# Mutating a nanobody against an archaeal ribonuclease P protein

The target is ribonuclease P protein component 1 from a Nitrososphaerota archaeon.

Target sequence: MGRVNLIGRRVKILVATDPNQVGLSGELVLERSKTLLLESQGRRLTIQKLGTVIELAGKGEVIRGDDILGRVEERIARAAS

Starting nanobody, numbered sequentially along the chain: QVQLQESGGGLVQAGGSLRLSCAASGRTSSLYAGGWFRQAPGKEREFVAAVLLRSGSTYYADSVKGRFTISRDNAKNTVFLQMNSLKPEDTAVYYCAGLPLKPPGSDLILRWYWGKGTQVTVSS

Folding the sequences together gives this model.
């Protein structure tokens, strides 16, 4: 199963439907079906997956929130087929 | 494969303006977003601006909001960066970036396609 482990990763939000979330950075602490929980500057913020582009720190790589909708194991299997 | 070529860099006085262009060739229909990053000497490459190619929605780093405008011309497969009110702090190599529409294989990680960069120097 081709998956990426997002929990514990430091990230930066490059694109988001909520313009107030663009530029936020921090650690992903939880992934839910349609959302991510980002710990930024001591606060936990809910980030909608739809419409986001997320940069992974330390590797110069990105993930589209649209590509990770749903539970991780189900969405990866569905996208690969 | 996508190839990106920047143009429009140069030397400009503080307060001036410059327009960067980035032409894409190859499998350009596979691109989701175009963008610009920059890297100053001794610093890490940083995000400047992005545009979603289908919707036209734009996104900017805080340091450039209100001064820089990203746009695209899908018919020409070209992305532009209009840079106004330039400051010496904007001096950097500017890289055009393209984000693919789909991740490769079963991997969810996308990697930017990068241009070779174009130097922008803002003198005080």
């Amino acid at each position: 199963m081709g998956r990426v482990n997002l929990i514990g990763r430091r990230v930066k939000i490059l694109v988001a439907t909520d313009p107030n979330q663009v530029g936020l950075s921090g650690e992903l602490v939880l992934e839910r079906s349609k959302t991510l929980l980002l710990e930024s500057q001591g606060r936990r913020l809910t980030i909608q997956k739809l419409g986001t582009v997320i940069e992974l720190a330390g590797k110069g790589e990105v993930i589209r929130g649209d590509d990770i909708l749903g539970r991780v194991e189900e969405r990866i299997a569905r996208a690969a087929s | 494969q996508v190839q990106l070529q920047e143009s429009g860099g140069g030397l400009v006085q503080a307060g001036g303006s410059l327009r960067l262009s980035c032409a894409a060739s190859g499998r350009t229909s596979s691109l989701y977003a175009g963008g610009w990053f920059r890297q100053a000497p001794g610093k890490e490459r940083e995000f400047v601006a992005a545009v979603l190619l289908r919707s036209g929605s734009t996104y900017y780093a805080d340091s450039v909001k209100g001064r820089f405008t990203i746009s695209r011309d899908n018919a020409k497969n070209t992305v532009f960066l209009q840079m106004n009110s330039l400051k010496p702090e904007d001096t950097a190599v500017y890289y055009c970036a393209g984000l693919p529409l789909k991740p490769p294989g079963s991997d969810l990680i996308l990697r930017w396609y990068w241009g070779k960069g174009t130097q922008v120097t803002v003198s005080s």

All structures and binding effects here come from a prediction model, so they are presumably reasonable guesses, but none has been measured.

## 1. Tyrosine 59 to isoleucine, tryptophan 112 to tyrosine

In the nanobody, Tyr59 of CDR2 rests against target Val15 and Val22, and Trp112 of CDR3 against target Val62. With both replaced, the mutant ranks far lower than the starting design, which remains the parent sequence.

The model finds no reliable binding mode. Both new side chains are smaller and may cover the valines less well, but their effects cannot be separated.

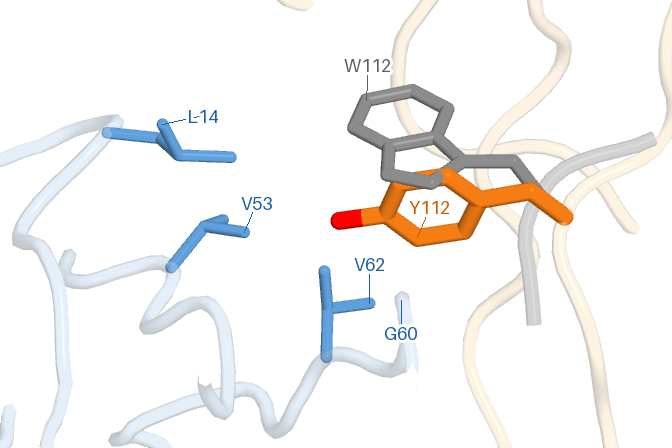
Tryptophan 112 to tyrosine, overlaid on the parent's pose near target Leu14, Val53 and Val62, with the old side chain gray, the new one orange and target residues blue. These views use one predicted model apiece and draw its polar contacts as dashes; only those that persist from model to model count as bonds in the text.

## 2. Tyrosine 59 to serine, aspartate 107 to glycine

This mutant exchanges the ring lying on target Val15 and Val22 for a small hydroxyl side chain, and removes Asp107, a CDR3 residue with no stable target contact. Predicted binding is improved, and both mutations enter the parent sequence.

Ser59 still touches Val15 and hydrogen-bonds to the backbone of target Leu14. Gly107 only grazes target Gly2, but the neighboring nanobody Leu108 now meets target Val4. The hydrogen bond, a more flexible CDR3, or both could account for the gain.

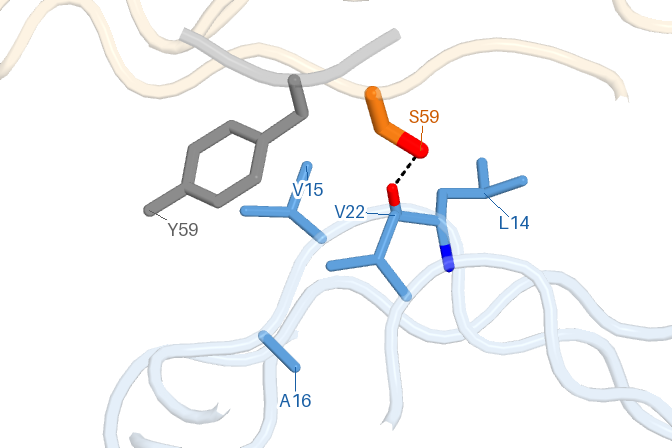
Tyrosine 59 to serine, with target Leu14, Val15, Ala16 and Val22.

## 3. Serine 59 to aspartate

Nanobody Ser59, which bonds to the target's Leu14 backbone and touches Val15, takes on a negative charge. The mutation is predicted to be strongly deleterious and is discarded.

No credible complex emerges. Aspartate probably pays a high price for shedding water beside valines, and it cannot donate a hydrogen bond as a hydroxyl can.

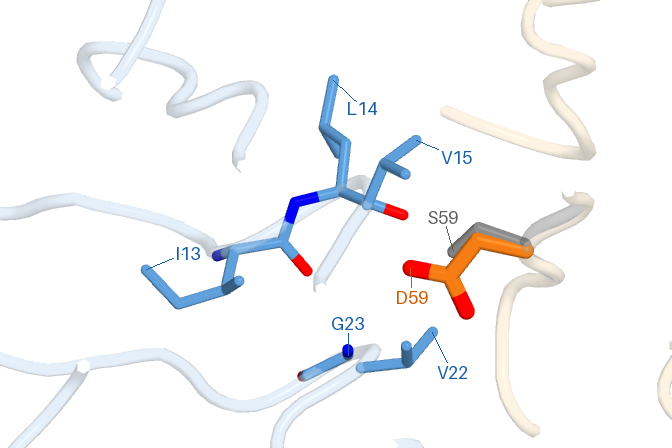
Serine 59 to aspartate, overlaid on the parent's pose near target Leu14, Val15 and Val22.

## 4. Leucine 108 to phenylalanine

Leu108 in CDR3 lies against target Val4 and Asp67. With an aromatic ring here, predicted binding is essentially unchanged, so leucine stays.

Phe108 keeps both contacts and also reaches target Ile68 and Arg75. The site seems to have room for a larger hydrophobic group, but touching more residues does not by itself make a better design.

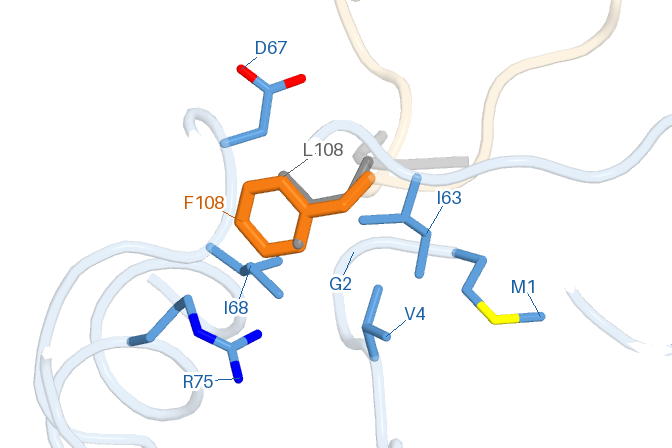
Leucine 108 to phenylalanine, with target Val4, Asp67, Ile68 and Arg75.

## 5. Serine 59 to tyrosine, leucine 110 to asparagine

Nanobody position 59 reverts to tyrosine, giving up serine's bond to target Leu14. Leu110 in CDR3 pairs its backbone with that of target Val62 and leans on Val62 and Arg64. Together the mutations are predicted to be neutral, and neither is kept.

Tyr59 again covers target Val15 and Val22. Asn110 retains the backbone bond and the Val62 contact but loses Arg64, which gains a hydrogen bond from the backbone of nanobody Leu101. Serine thus appears dispensable, although the two mutations may offset each other.

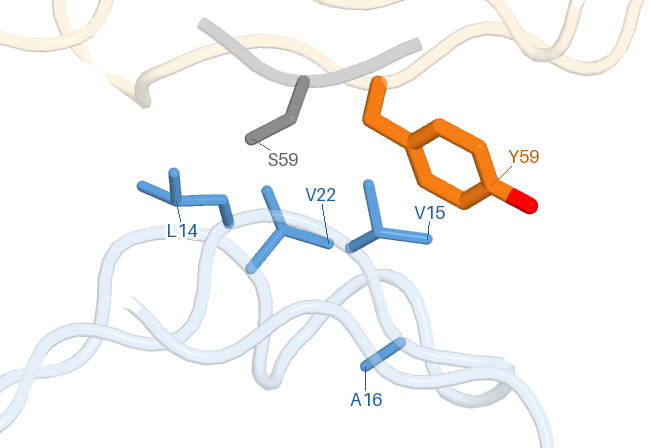
Serine 59 to tyrosine, with target Leu14, Val15, Ala16 and Val22.

## 6. Serine 59 to tryptophan

The largest side chain replaces nanobody Ser59 beside target Leu14 and Val15. This mutant ranks far below the parent sequence and is dropped.

The model cannot place it with confidence. Since tyrosine fits, an aromatic ring is not itself the problem. The wider indole may be too bulky, and it lacks the hydroxyl that serine and tyrosine share.

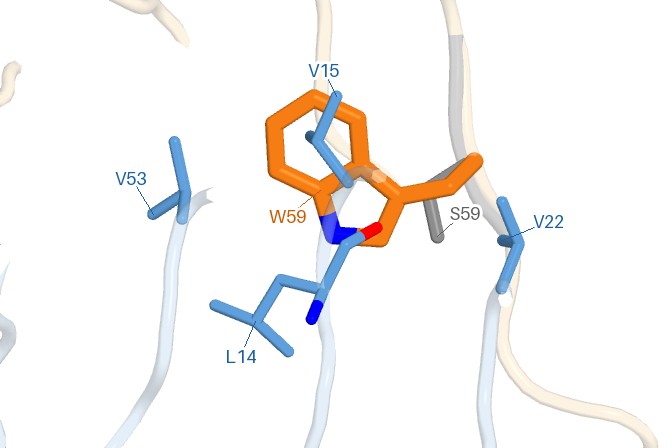
Serine 59 to tryptophan, overlaid on the parent's pose near target Leu14, Val15 and Val22.

## 7. Leucine 99 to tyrosine

Leu99, near the start of CDR3, makes a hydrophobic contact with target Val62. With tyrosine in its place, predicted affinity decreases sharply, and the parent sequence stands.

There is no trustworthy pose to inspect. A long, rigid ring with a polar tip may crowd the target strand that CDR3 pairs with.

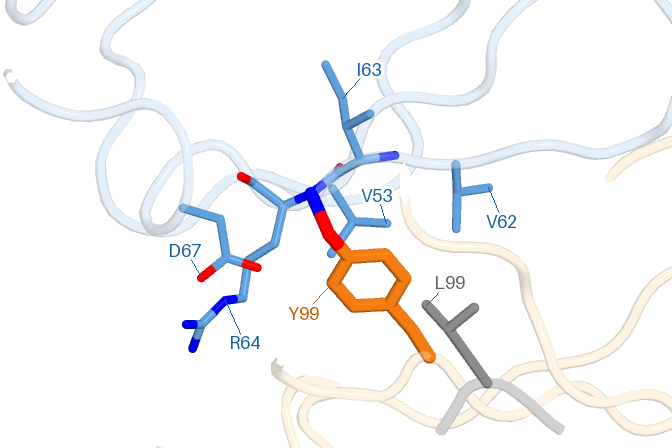
Leucine 99 to tyrosine, with target Val53, Val62 and Arg64.

## 8. Leucine 110 to alanine

Nanobody Leu110, whose side chain lies over target Val62 and Arg64, is trimmed to a methyl group. Predicted binding is reduced, so leucine is retained.

The backbone hydrogen bond to Val62 survives, but both side-chain contacts vanish. Asparagine also lost Arg64 yet was tolerated in mutant 5, which suggests that covering Val62 matters more.

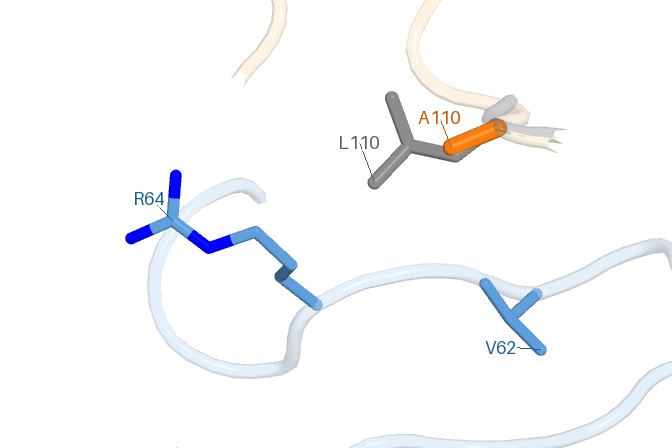
Leucine 110 to alanine, with target Val62 and Arg64.

## 9. Arginine 111 to histidine

Arg111 in CDR3 lies along target Glu61 and forms a salt bridge with it. The histidine mutant ranks higher and becomes the parent sequence.

His111 stays against Glu61 without the salt bridge, and nanobody Ser59 gains a hydrogen bond to the backbone of target Ala16. Exposed salt bridges often contribute little, because water competes for both charges and a long side chain must be immobilized. The compact ring may let the nanobody settle better overall.

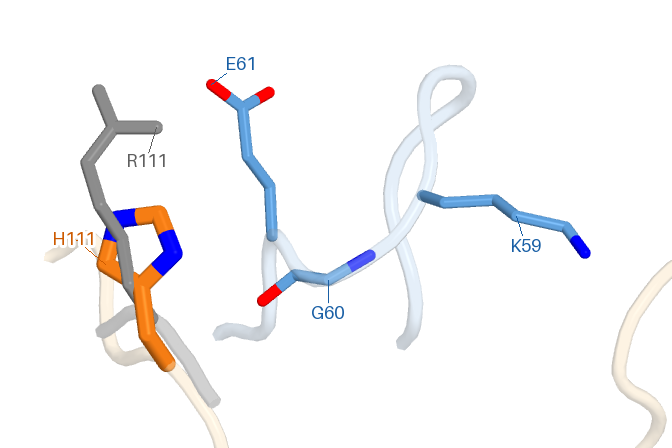
Arginine 111 to histidine, with target Lys59, Gly60 and Glu61.

## 10. Leucine 52 to tyrosine, leucine 110 to methionine

Two nanobody leucines change: Leu52 in CDR2, which touches target Val15, and Leu110, which covers target Val62 and Arg64. The pair is predicted to be highly deleterious and is not carried forward.

Tyr52 still meets Val15. Met110 keeps the backbone bond and the Arg64 contact but no longer covers Val62, and nanobody Ser59 leaves target Val22. New contacts from nanobody Leu101 and Ile109, to target Arg64 and Leu56 respectively, do not compensate. A ring displacing CDR2 and an uncovered Val62 are both plausible causes.

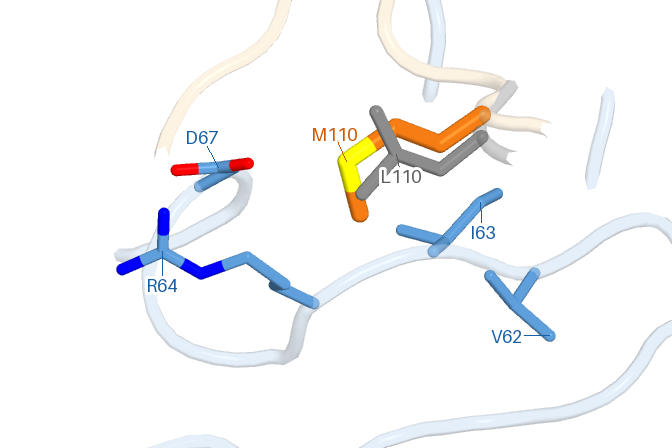
Leucine 110 to methionine, with target Val62, Ile63, Arg64 and Asp67.

## 11. Leucine 99 to tyrosine, leucine 110 to tyrosine

These CDR3 leucines both touch target Val62, with Leu99 also reaching Val53 and Leu110 reaching Arg64. Making both tyrosine greatly reduces predicted binding, and the parent sequence is kept.

The model gives no dependable complex. Tyr99 alone had that effect in mutant 7, so this says little about Tyr110.

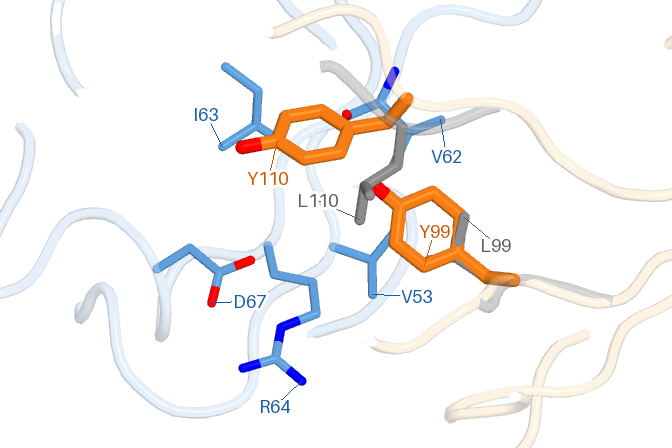
Leucines 99 and 110 to tyrosine, overlaid on the parent's pose near target Val53, Val62 and Arg64.

## 12. Leucine 99 to valine, tryptophan 112 to methionine

Nanobody Leu99, on target Val53 and Val62, and Trp112, also on Val62, give way to smaller hydrophobic residues. The mutant ranks about level with the parent sequence and does not replace it.

Val99 hardly reaches either valine, while Met112 touches target Gly60 and Val62 and forms a backbone-to-backbone bond with Gly60. Nanobody Tyr32, Phe37 and Phe47 gain contacts with target Val53, Leu14 and Val22, respectively, and Ser59 loses its bond to target Ala16. The gains and losses appear to cancel.

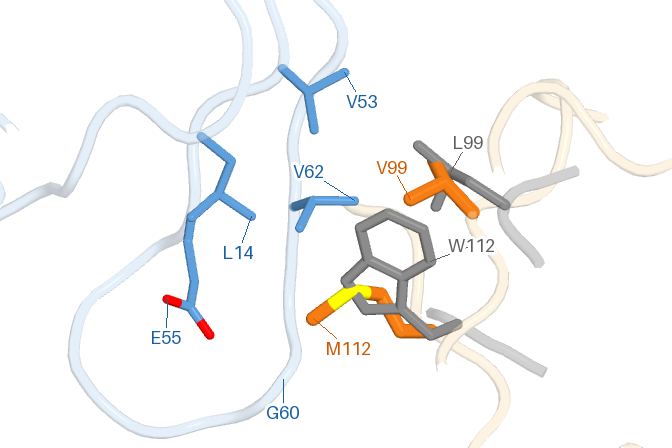
Leucine 99 to valine and tryptophan 112 to methionine, with target Val53, Gly60 and Val62.

## 13. Lysine 102 to arginine, leucine 110 to isoleucine

Two conservative mutations affect CDR3, where Lys102 touches target Asp67 and Leu110 covers target Val62 and Arg64. Predicted affinity holds steady, and neither is adopted.

Arg102 forms a salt bridge with Asp67, Ile110 reproduces leucine's contacts, and nanobody Ile109 picks up target Leu56. Isoleucine seems an adequate substitute, while the added ion pair brings no evident benefit.

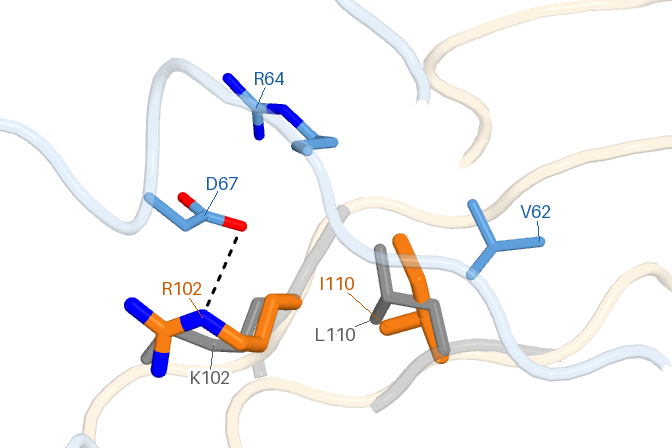
Lysine 102 to arginine and leucine 110 to isoleucine, with target Val62, Arg64 and Asp67.

## 14. Leucine 108 to glutamate

In the current parent sequence, Leu108 sits among target Gly2, Val4, Asp67 and Ile68. Placing a carboxylate here decreases predicted affinity, so leucine remains.

Glu108 forms salt bridges with target Arg3 and Arg75 and still touches Ile68, but leaves Gly2, Val4 and Asp67. Nanobody Ser59 also loses its bond to target Ala16. Given that phenylalanine was tolerated, hydrophobic packing is probably worth more here than charge pairing.

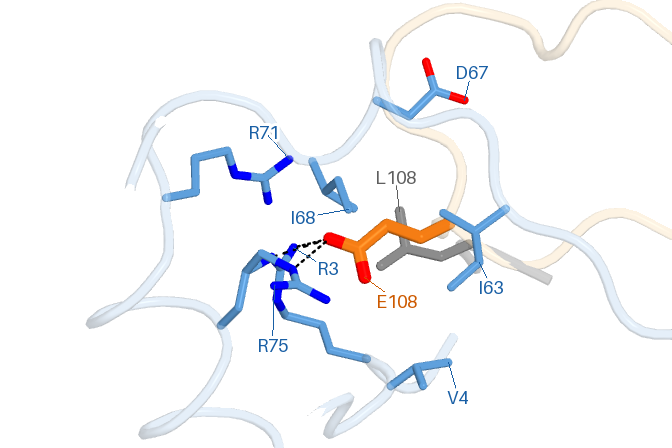
Leucine 108 to glutamate, with target Arg3, Val4, Ile68 and Arg75.

## 15. Leucine 52 to phenylalanine, histidine 111 to arginine

Nanobody Leu52, on target Val15, becomes aromatic, and His111, on target Glu61, reverts to arginine. The mutant ranks much lower and is set aside.

Contacts actually increase: Phe52 adds target Thr17, Arg111 restores its salt bridge, and nanobody Ile109 and Trp112 gain target Leu56 and Gly60, respectively. They do not explain the drop. Undoing mutant 9 probably contributes, and both mutants with a ring at position 52 fare badly, though neither isolates that change.

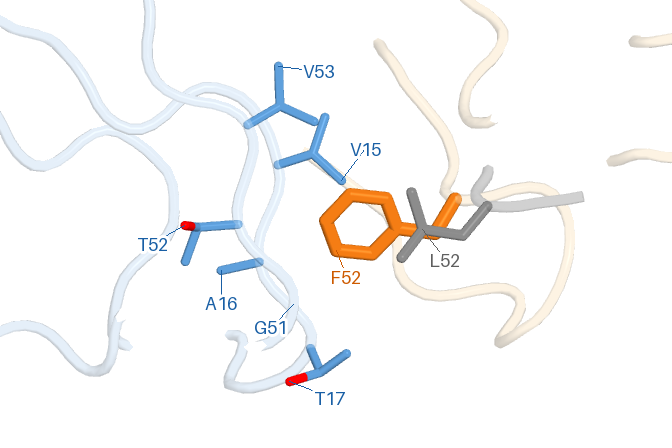
Leucine 52 to phenylalanine, with target Val15, Ala16 and Thr17.

## 16. Tyrosine 32 to aspartate

Tyr32 in CDR1 rests its ring against target Arg64. Substituting aspartate is predicted to be beneficial, and this mutant becomes the parent sequence.

Asp32 forms a salt bridge with Arg64. Nanobody Leu99 now touches that arginine in place of Leu110, and Leu52 gains target Gly51. Nanobody Arg54 also ends up close to Arg64, so the carboxylate may help both by pairing directly and by easing repulsion between two positive charges.

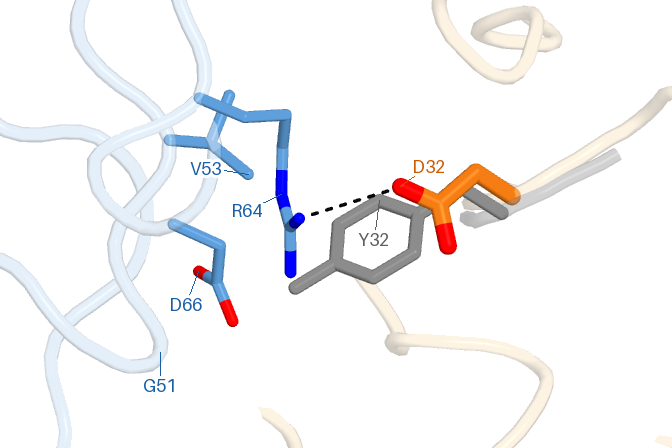
Tyrosine 32 to aspartate, with target Gly51, Val53, Arg64 and Asp66.

## 17. Leucine 99 to isoleucine

Nanobody Leu99, now against target Val62 and Arg64, is exchanged for its isomer. Predicted binding is severely reduced, and the mutation is rejected.

No convincing pose is found, leaving the cause uncertain. Branching near the backbone cannot be the whole explanation, because valine was tolerated alongside Met112 in an earlier parent sequence. The exact shape of this side chain may matter in relation to its neighbors.

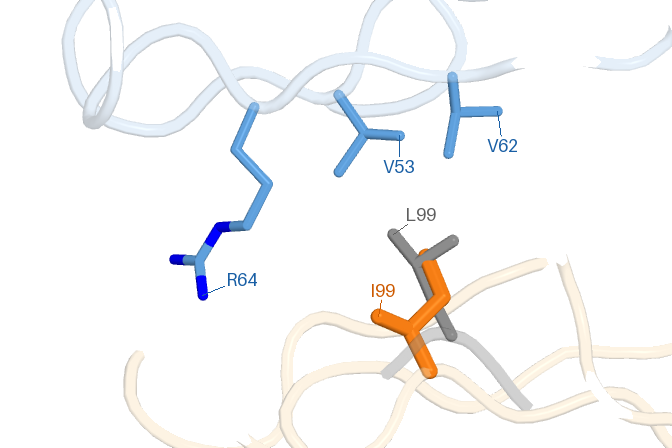
Leucine 99 to isoleucine, with target Val53, Val62 and Arg64.

## The resulting design

The best design is mutant 16, which ranks far higher than the starting nanobody and has a confidently predicted interface. It carries tyrosine 32 to aspartate, tyrosine 59 to serine, aspartate 107 to glycine and arginine 111 to histidine.

Final sequence: QVQLQESGGGLVQAGGSLRLSCAASGRTSSLDAGGWFRQAPGKEREFVAAVLLRSGSTSYADSVKGRFTISRDNAKNTVFLQMNSLKPEDTAVYYCAGLPLKPPGSGLILHWYWGKGTQVTVSS

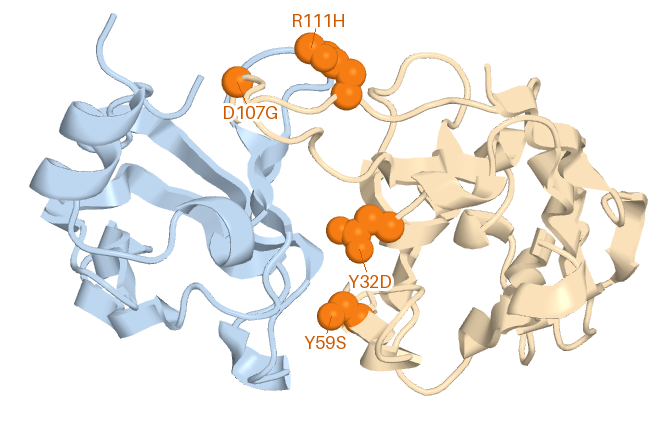
The final complex, with the target pale blue, the nanobody pale orange and the side chains that differ from the start shown as orange spheres.

## What this target wants from a binder

The predictions favor a CDR3 that pairs its backbone with target Val62 and surrounds that residue with hydrophobic side chains: Leu99, Leu110 and Trp112. Leucine is the safest choice at 99, where tyrosine and isoleucine are strongly disfavored. Position 110 needs enough side chain to cover Val62, which isoleucine and asparagine provide in double mutants and alanine does not.

Nearby, the models favor a hydrophobic residue at nanobody position 108, against target Asp67 and Ile68, and glutamate is best avoided there. Nanobody Ile109, on target Val4 and Ile63, and framework Phe47, on target Leu14, also carry the interface but are untested.

Facing target Val15 and Val22, the predictions favor serine at nanobody position 59, introduced together with Gly107. Tyrosine is also accommodated at 59, whereas aspartate and tryptophan are not. Leucine is the prudent choice at 52, with aromatic rings under suspicion.

Charge pairing is favored selectively. Nanobody Asp32 opposite target Arg64 improves predicted binding, but histidine outranks arginine opposite target Glu61, and new salt bridges from nanobody positions 102 and 108 bring no predicted gain.